A nanobody against a bacterial DUF2325 domain-containing protein

The surface covered by the nanobody comprised a helix, the strand beside it and nearby loops of a bacterial DUF2325 domain-containing protein. All structures here were computed, and every statement about binding is a prediction from a modeled interface rather than a measurement.

Target sequence: MSIVIIGGHDRMVCEYKRICKNYNCKAKIFTQMPNNLGKQIGKPDLLVLFTNTVSHKMIQCALANLDSNKAELIRCHQSSGTALKKILDCKFSNSK

Starting nanobody sequence: QVQLVESGGGLVQAGGSLRLSCTASGRTHSLSLMAWFRQAPGKEREFLATVFLEDDETYYMDSVKGRFTISRDKGKNTVYLQMDSLKPEDTAVYYCTALDDERRGWSYWGQGTQVTVSS

Structure prediction before any mutation:
């Protein structure tokens, strides 16, 4: 399962990767606007927007590419490790 | 389950204005955001603007920022796109779309409304 995370804090990048690895997920994390973000997003299974820390330009790019990659979009107003764990727990919880 | 109907398209001279409307009906309570795209002949569909329904937060592409305004009627399931200072390059079919929390990608699309800007 592949995840793209847009936003968050630079100091949290290693923690975000560690959390995703614990759920057997490959993560790409963009805390600042890179060259050609739209192409670098690729076709992830999950696109997470940490809207408390993301720029409008990064959100614009993520939304513009959502149709072509058909990722599941999750907007989260918090960018903590706990918030990311809750998102992943919801995605990997057993359906009853 | 959700139907989107666009209206307000037409022919306008360069420099003119149009207001597009999109009304959602059906099971709309699970929608998280609504947006406008456009597609010019021979081009890929282009994202323009969105509004998040929870808090009315809006985002615009730089190409239309300052000329286009997305808004909505909170009492209705209606989203508007006010288009000012129109240019011939804005000629396209304009599509309303919505994202459902329970679906992947942009979940529902309208049939589109034609906007033609003459020079």
């Amino acid at each position: 399962m592949s995840i793209v995370i847009i936003g968050g804090h630079d100091r949290m990048v290693c923690e975000y990767k560690r959390i995703c690895k614990n759920y057997n997920c490959k993560a790409k994390i963009f805390t600042q606007m890179p060259n050609n973000l739209g192409k670098q997003i690729g076709k992830p299974d999950l696109l997470v927007l940490f809207t408390n820390t993301v720029s409008h330009k990064m959100i614009q790019c993520a939304l513009a590419n959502l149709d072509s990659n058909k990722a599941e979009l999750i907007r989260c107003h918090q960018s903590s490790g706990t918030a990311l764990k809750k998102i992943l727990d919801c995605k990997f919880s057993n359906s009853k | 389950q959700v139907q989107l109907v666009e209206s307000g398209g037409g022919l306008v001279q360069a420099g003119g204005s149009l207001r597009l409307s999109c009304t959602a009906s059906g099971r709309t309570h699970s929608l998280s955001l609504m947006a406008w795209f456009r597609q010019a002949p021979g081009k890929e569909r282009e994202f323009l603007a969105t509004v998040f329904l929870e808090d009315d937060e809006t985002y615009y592409m730089d190409s239309v920022k300052g000329r286009f305004t997305i808004s909505r009627d909170k009492g209705k399931n209606t989203v508007y796109l006010q288009m000012d200072s129109l240019k011939p390059e804005d000629t396209a079919v304009y599509y309303c779309t919505a994202l459902d929390d329970e679906r992947r990608g942009w979940s529902y699309w309208g049939q589109g409304t034609q906007v033609t800007v003459s020079s």

Numbering ran sequentially along each chain, without an antibody scheme. Initially, the binder's Phe47, Thr50 and Phe52 gathered around target Leu63, while its Glu54, Asp55 and Glu57 formed salt bridges with target Arg75. The binder's CDR3 loop reached from target Leu66 to Leu73. Each variant was made from the best design so far, initially this one, and compared with it.

Changing aspartate 55 to threonine, tyrosine 59 to leucine and tryptophan 106 to arginine was expected to hurt greatly. The variant could not be placed reliably on the target. It had given up a charge facing target Arg75, a ring against target His56 and Ile59, and another ring against target Leu66 and Asp67.

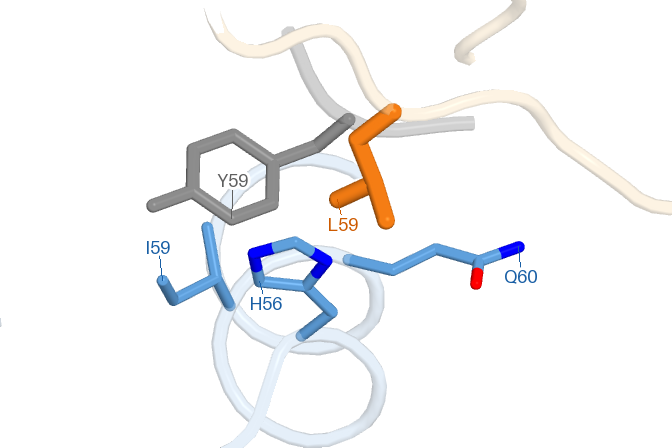
Tyrosine 59 to leucine near target His56, Ile59 and Gln60, with the old side chain gray, the new one orange and the target blue. Here and below, any dashes link polar atoms that lie close in one sampled model; only those that persist from model to model count as bonds in the text.

A large loss was expected from threonine 50 to tyrosine, glutamate 54 to tyrosine and aspartate 55 to tyrosine, all in CDR2. No dependable binding position emerged. A bulky ring may have crowded target Leu63, and neutral tyrosines could not reproduce the salt bridges to target Arg75.

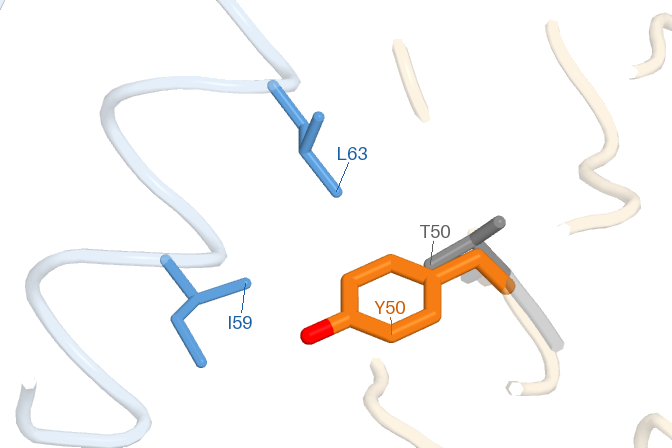
Threonine 50 to tyrosine near target Ile59 and Leu63.

Leucine 33 to glutamate, phenylalanine 52 to isoleucine and arginine 104 to lysine were together expected to hurt badly. With the pose uncertain, one possible cause was the new charge beside target Leu63 and Leu73. Isoleucine also offered Leu63 less surface, and lysine might not have kept arginine's hydrogen bond to the backbone of target Asp45.

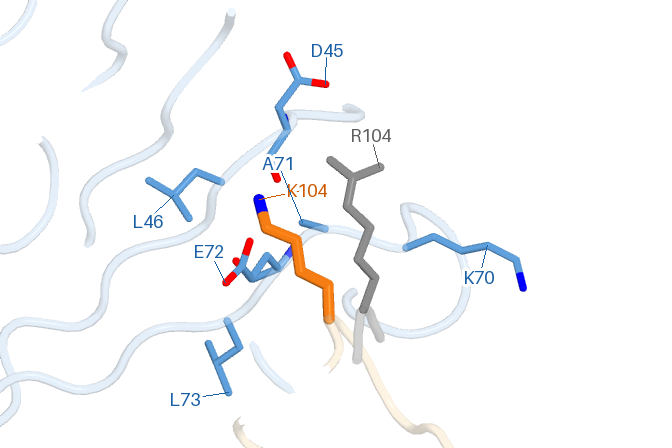
Arginine 104 to lysine, overlaid on the earlier pose, near target Asp45, Lys70 and Glu72.

The combination of aspartate 55 to tyrosine, arginine 104 to tyrosine and tryptophan 106 to valine was expected to hurt. Its placement was unclear. It removed charges that suited target Arg75 and the acidic surroundings of target Asp45, and valine was probably too short to cover target Leu66.

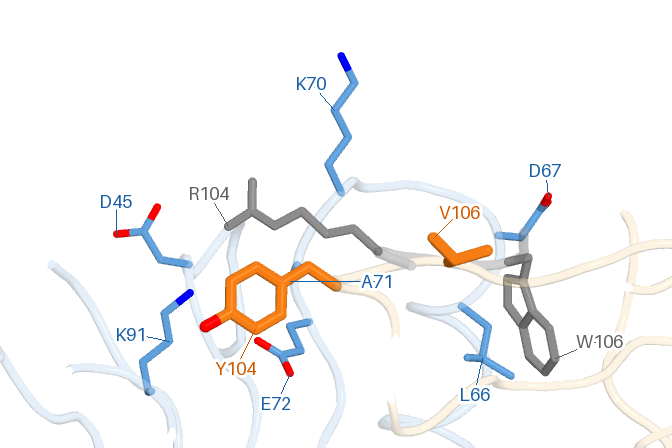
Arginine 104 to tyrosine and tryptophan 106 to valine near target Asp45, Leu66 and Asp67.

Binding was also expected to suffer with leucine 33 to aspartate, glutamate 54 to valine and aspartate 55 to asparagine. The model established no clear interface. These replacements took negative charge from beside target Arg75 and introduced it near the target's leucines, plausibly a poor exchange at both sites.

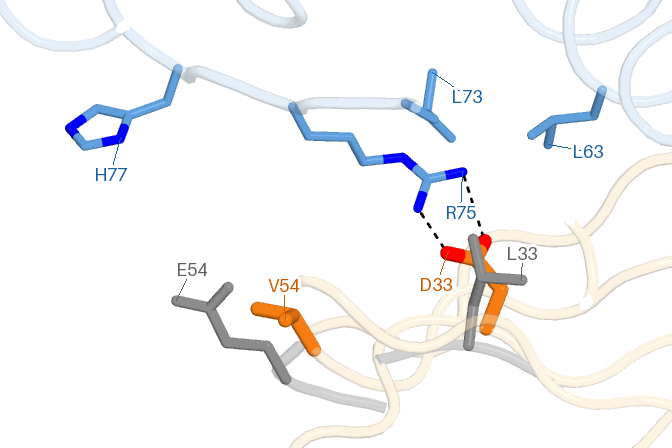
Leucine 33 to aspartate and glutamate 54 to valine near target Leu63, Leu73 and Arg75.

Glutamate 54 to leucine, aspartate 55 to leucine and leucine 99 to methionine were expected to hurt. Leucines could not pair with the charge of target Arg75. Methionine kept a hydrophobic side chain where Leu99 had met target Leu73, but the pose was too doubtful to judge its fit.

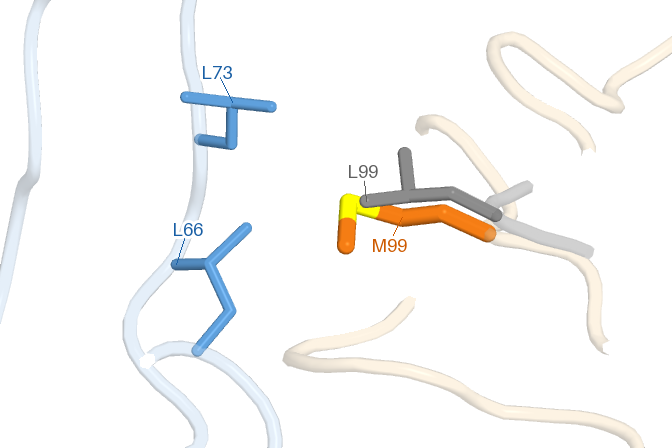
Leucine 99 to methionine near target Leu66 and Leu73.

Phenylalanine 52 to tyrosine, glutamate 54 to glutamine and tyrosine 59 to glycine brought a steep drop in expected binding. The complex was poorly defined. Glycine left no side chain for target His56 and Ile59, glutamine lacked the charge for target Arg75, and the added hydroxyl may have sat badly near target Leu63.

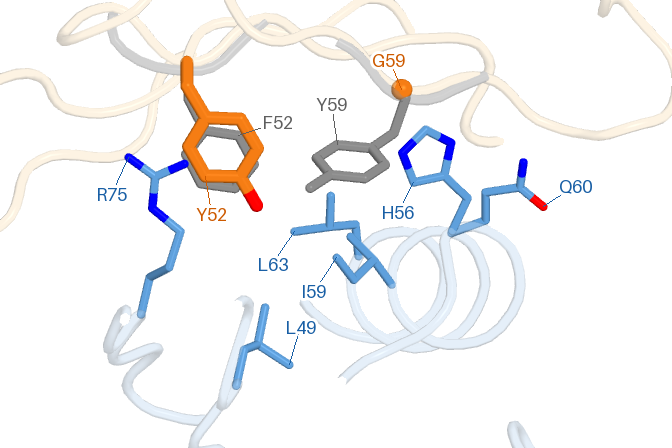
Phenylalanine 52 to tyrosine and tyrosine 59 to glycine, overlaid on the earlier pose, near target His56, Ile59 and Leu63.

The variant with tyrosine 59 to valine, leucine 99 to phenylalanine and glycine 105 to valine was expected to bind far worse. Its contacts could not be trusted. Gly105 had shared a backbone hydrogen bond with target Ala71, a close approach that a branched side chain might obstruct. The larger ring may also have crowded target Leu73.

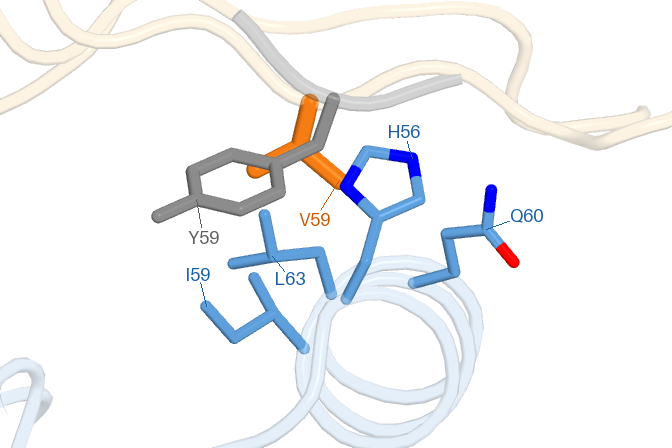
Tyrosine 59 to valine near target His56, Ile59 and Gln60.

Leucine 33 to methionine, aspartate 55 to tryptophan and tyrosine 59 to phenylalanine were expected to hurt. The methionine and phenylalanine were conservative, making the lost salt bridge to target Arg75 a natural suspect, although the unresolved pose could not confirm this.

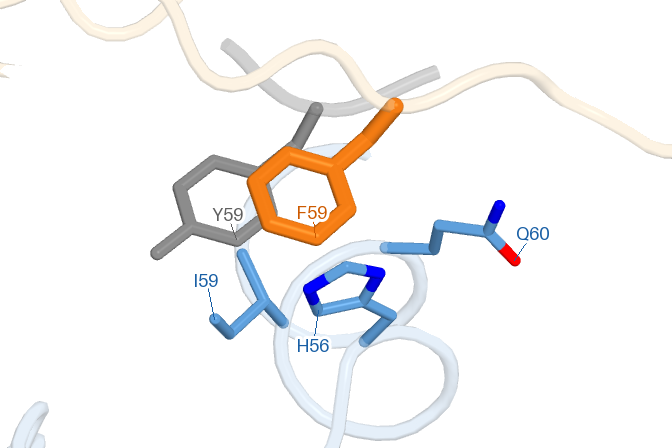
Tyrosine 59 to phenylalanine near target His56, Ile59 and Gln60.

Expected binding fell sharply with phenylalanine 52 to tyrosine, aspartate 55 to methionine and glutamate 57 to aspartate. No convincing arrangement was found. One acid facing target Arg75 was gone and another shortened, while a polar hydroxyl again appeared on the ring that had covered target Leu63.

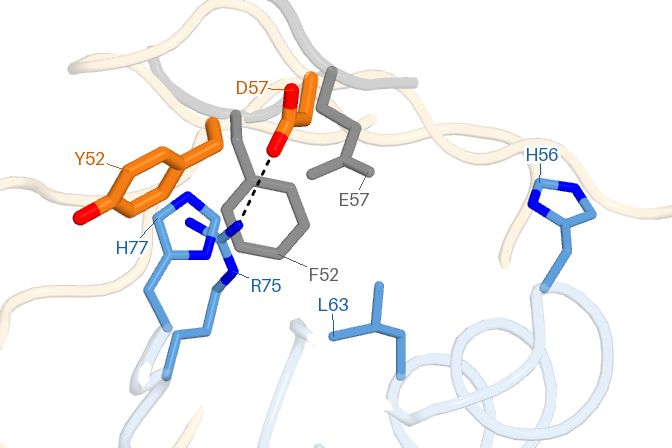
Phenylalanine 52 to tyrosine and glutamate 57 to aspartate near target Leu63 and Arg75.

In CDR3, leucine 99 to alanine, aspartate 100 to alanine and arginine 103 to glutamate were expected to help greatly, and this became the best design so far. Ala99 only grazed target Leu66, but the binder's Leu33 and Phe52 now rested against Leu73, the target residue Leu99 had covered. Binder Glu102 gained a backbone hydrogen bond to target Glu72. Ala100 made no lasting contact, and Glu103 merely brushed target Ala71 and Glu72. The smaller side chain at 99 may have let its neighbors settle closer, though no replacement was tested alone.

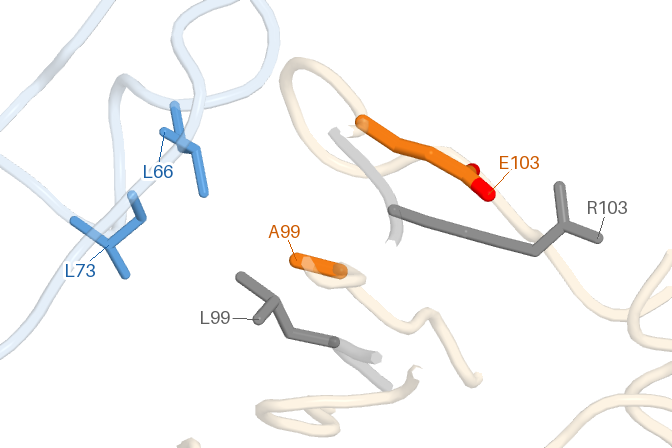
Leucine 99 to alanine and arginine 103 to glutamate, with target Leu66 and Leu73.

On this new background, leucine 33 to methionine, aspartate 55 to glycine and glycine 105 to serine were expected to hurt severely. The binder had no reliable position. Glycine could keep neither the salt bridge to target Arg75 nor the hydrogen bond Asp55 now made to target His77, and serine may have disturbed the backbone pairing with target Ala71.

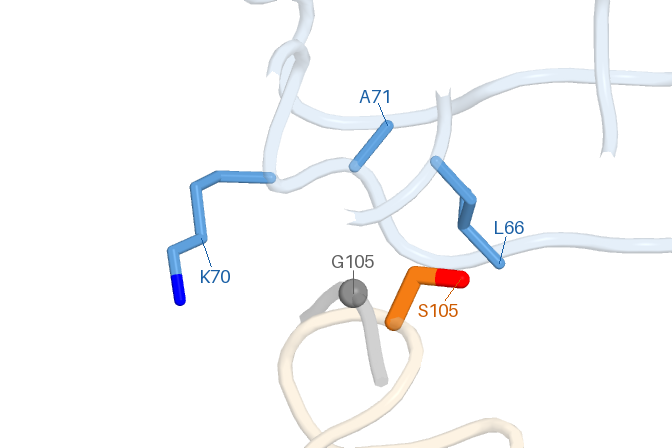
Glycine 105 to serine, overlaid on the earlier pose, near target Leu66, Lys70 and Ala71.

Serine 32 to valine, leucine 33 to alanine and methionine 34 to valine, all in CDR1, were expected to do considerable harm. Only Leu33 had been in steady contact, against target Leu73. The resulting pose was uncertain, and the contacts did not explain so large a loss.

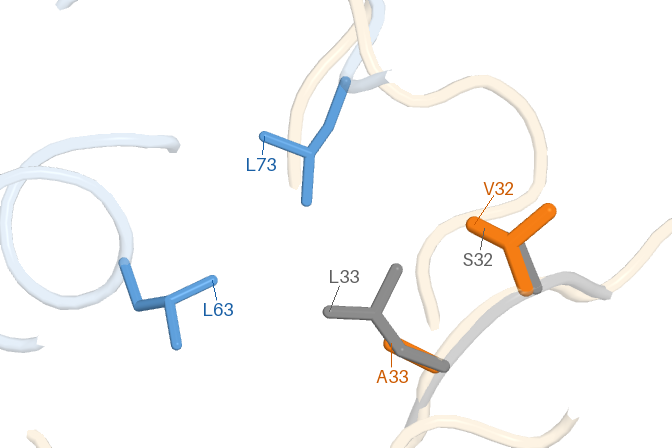
Serine 32 to valine and leucine 33 to alanine, overlaid on the earlier pose, near target Leu63 and Leu73.

A heavy penalty was expected for leucine 33 to glutamate, alanine 99 to glutamine and arginine 104 to histidine. No credible complex formed in the model. Polar groups probably suited target Leu66 and Leu73 poorly, and the shorter, mostly neutral histidine was unlikely to keep the salt bridge Arg104 now made with target Asp45.

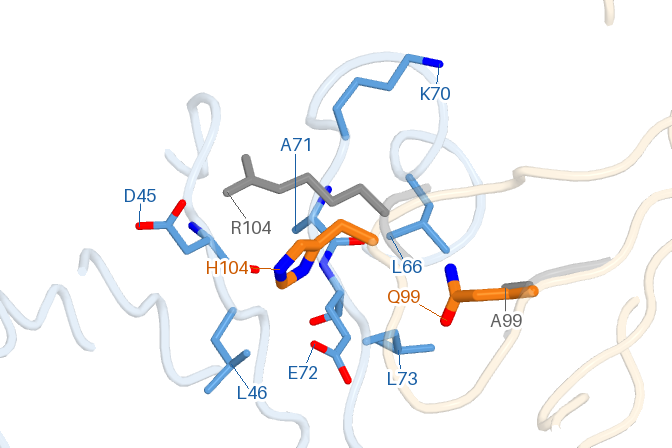
Alanine 99 to glutamine and arginine 104 to histidine, overlaid on the earlier pose, near target Asp45, Leu66 and Leu73.

Serine 32 to valine, aspartate 101 to alanine and glutamate 102 to glycine were expected to help, and were carried forward. Contacts hardly changed: Val32 made no steady one, Ala101 still skimmed target Glu72, and Gly102 kept the backbone hydrogen bond to it. Removing acids beside that negatively charged residue may have eased repulsion.

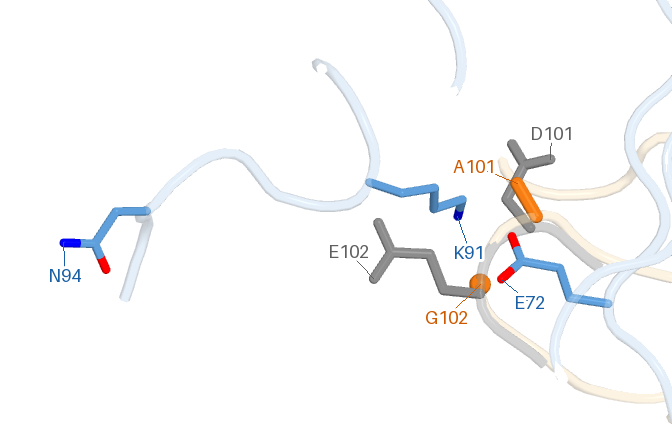
Aspartate 101 to alanine and glutamate 102 to glycine near target Glu72, Lys91 and Asn94.

Leucine 33 to alanine, methionine 34 to valine and tyrosine 59 to asparagine were expected to help, giving a new best design so far. Asn59 still lay against target His56 and Ile59, and its amide apparently suited the polar groups there, adding hydrogen bonds to target Gln60 and the His56 backbone. Ala33 drew back from target Leu73 as Val32 moved onto it, and Val34 made no steady contact. Binder Phe52 traded target Leu73 for Leu49 and Phe47 reached target Gln60, while binder Asp55 and Asp62 lost hydrogen bonds to target His77 and Gln60, respectively. The design now held all the CDR1 replacements that had earlier fared badly together, so their effect seemed to depend on the surrounding sequence.

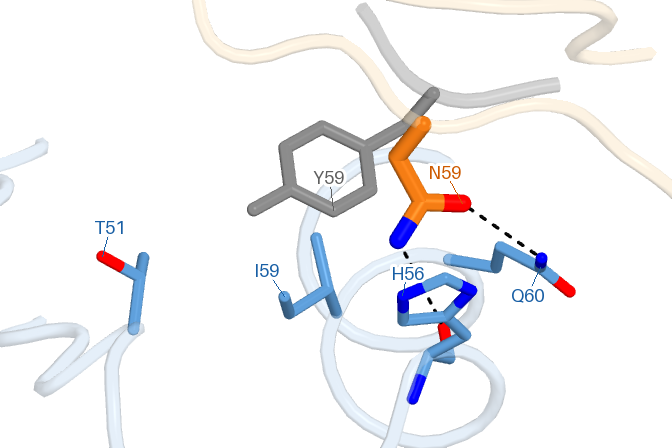
Tyrosine 59 to asparagine near target Thr51, His56, Ile59 and Gln60.

Threonine 50 to serine, phenylalanine 52 to arginine and glycine 102 to glutamine were expected to hurt a great deal. The pose became unreliable. Phe52 had nestled among target Leu49, Thr51, Ile59, Leu63 and Arg75, so arginine probably put a positive charge into a largely hydrophobic site beside a like charge.

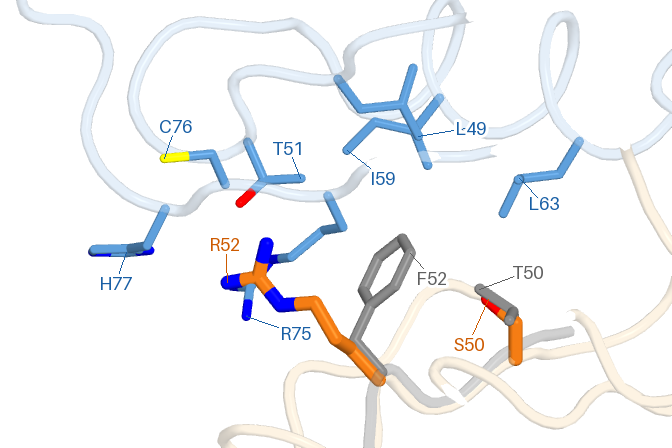
Threonine 50 to serine and phenylalanine 52 to arginine, overlaid on the earlier pose, near target Leu49, Leu63 and Arg75.

With glutamate 57 to tyrosine, asparagine 59 to leucine and tryptophan 106 to methionine, the expected effect was to hurt. Tyr57 leaned on target Thr51 and Arg75 without a salt bridge, and Leu59 kept its packing but lost the hydrogen bonds. Met106 touched only target Leu66, whereas tryptophan had also packed against and hydrogen bonded to target Leu63 and Asp67. Packing alone apparently could not replace these polar contacts.

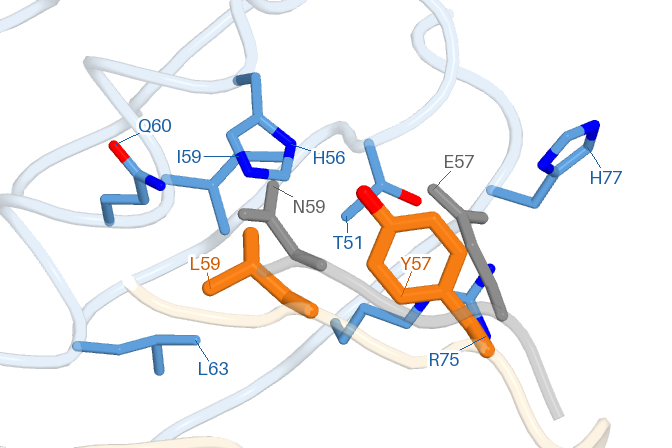
Glutamate 57 to tyrosine and asparagine 59 to leucine near target His56, Gln60 and Arg75.

The best design overall carried Val32, Ala33, Val34, Asn59, Ala99, Ala100, Ala101, Gly102 and Glu103. It was expected to bind far better than the start, with a confidently modeled interface.

Final nanobody sequence: QVQLVESGGGLVQAGGSLRLSCTASGRTHSLVAVAWFRQAPGKEREFLATVFLEDDETNYMDSVKGRFTISRDKGKNTVYLQMDSLKPEDTAVYYCTAAAAGERGWSYWGQGTQVTVSS

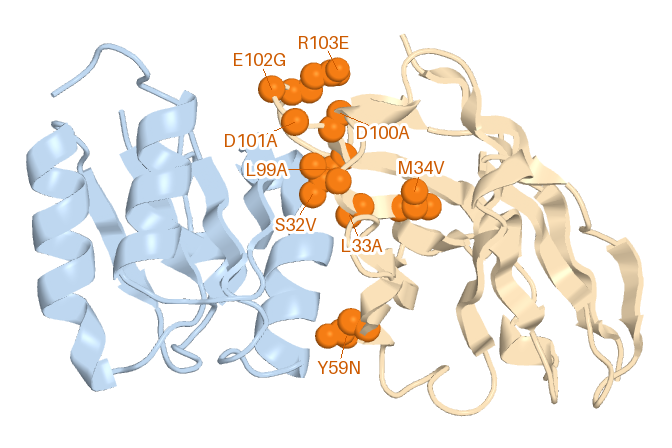
The final complex, with the target pale blue, the binder pale orange and side chains differing from the start as orange spheres.

The predictions favored a hydrophobic center, with binder Phe47, Thr50 and Phe52 around target Leu63, Trp106 over target Leu66, and small nonpolar Val32 and Ala99 against target Leu73. Around it they favored matched charges: binder acids at 54, 55 and 57 for target Arg75, Asp62 for target Lys57, and Arg104 for target Asp45. Binder Asn59 supplied hydrogen bonds at the target helix, while Gly102 and Gly105 bonded through their backbones to target Glu72 and Ala71. Since replacements always came in groups, these preferences remained inferences. The predictions argued against stripping acids from around target Arg75, putting charges by the target's leucines, replacing binder Phe52, Arg104 or Trp106, and adding a side chain at binder position 105.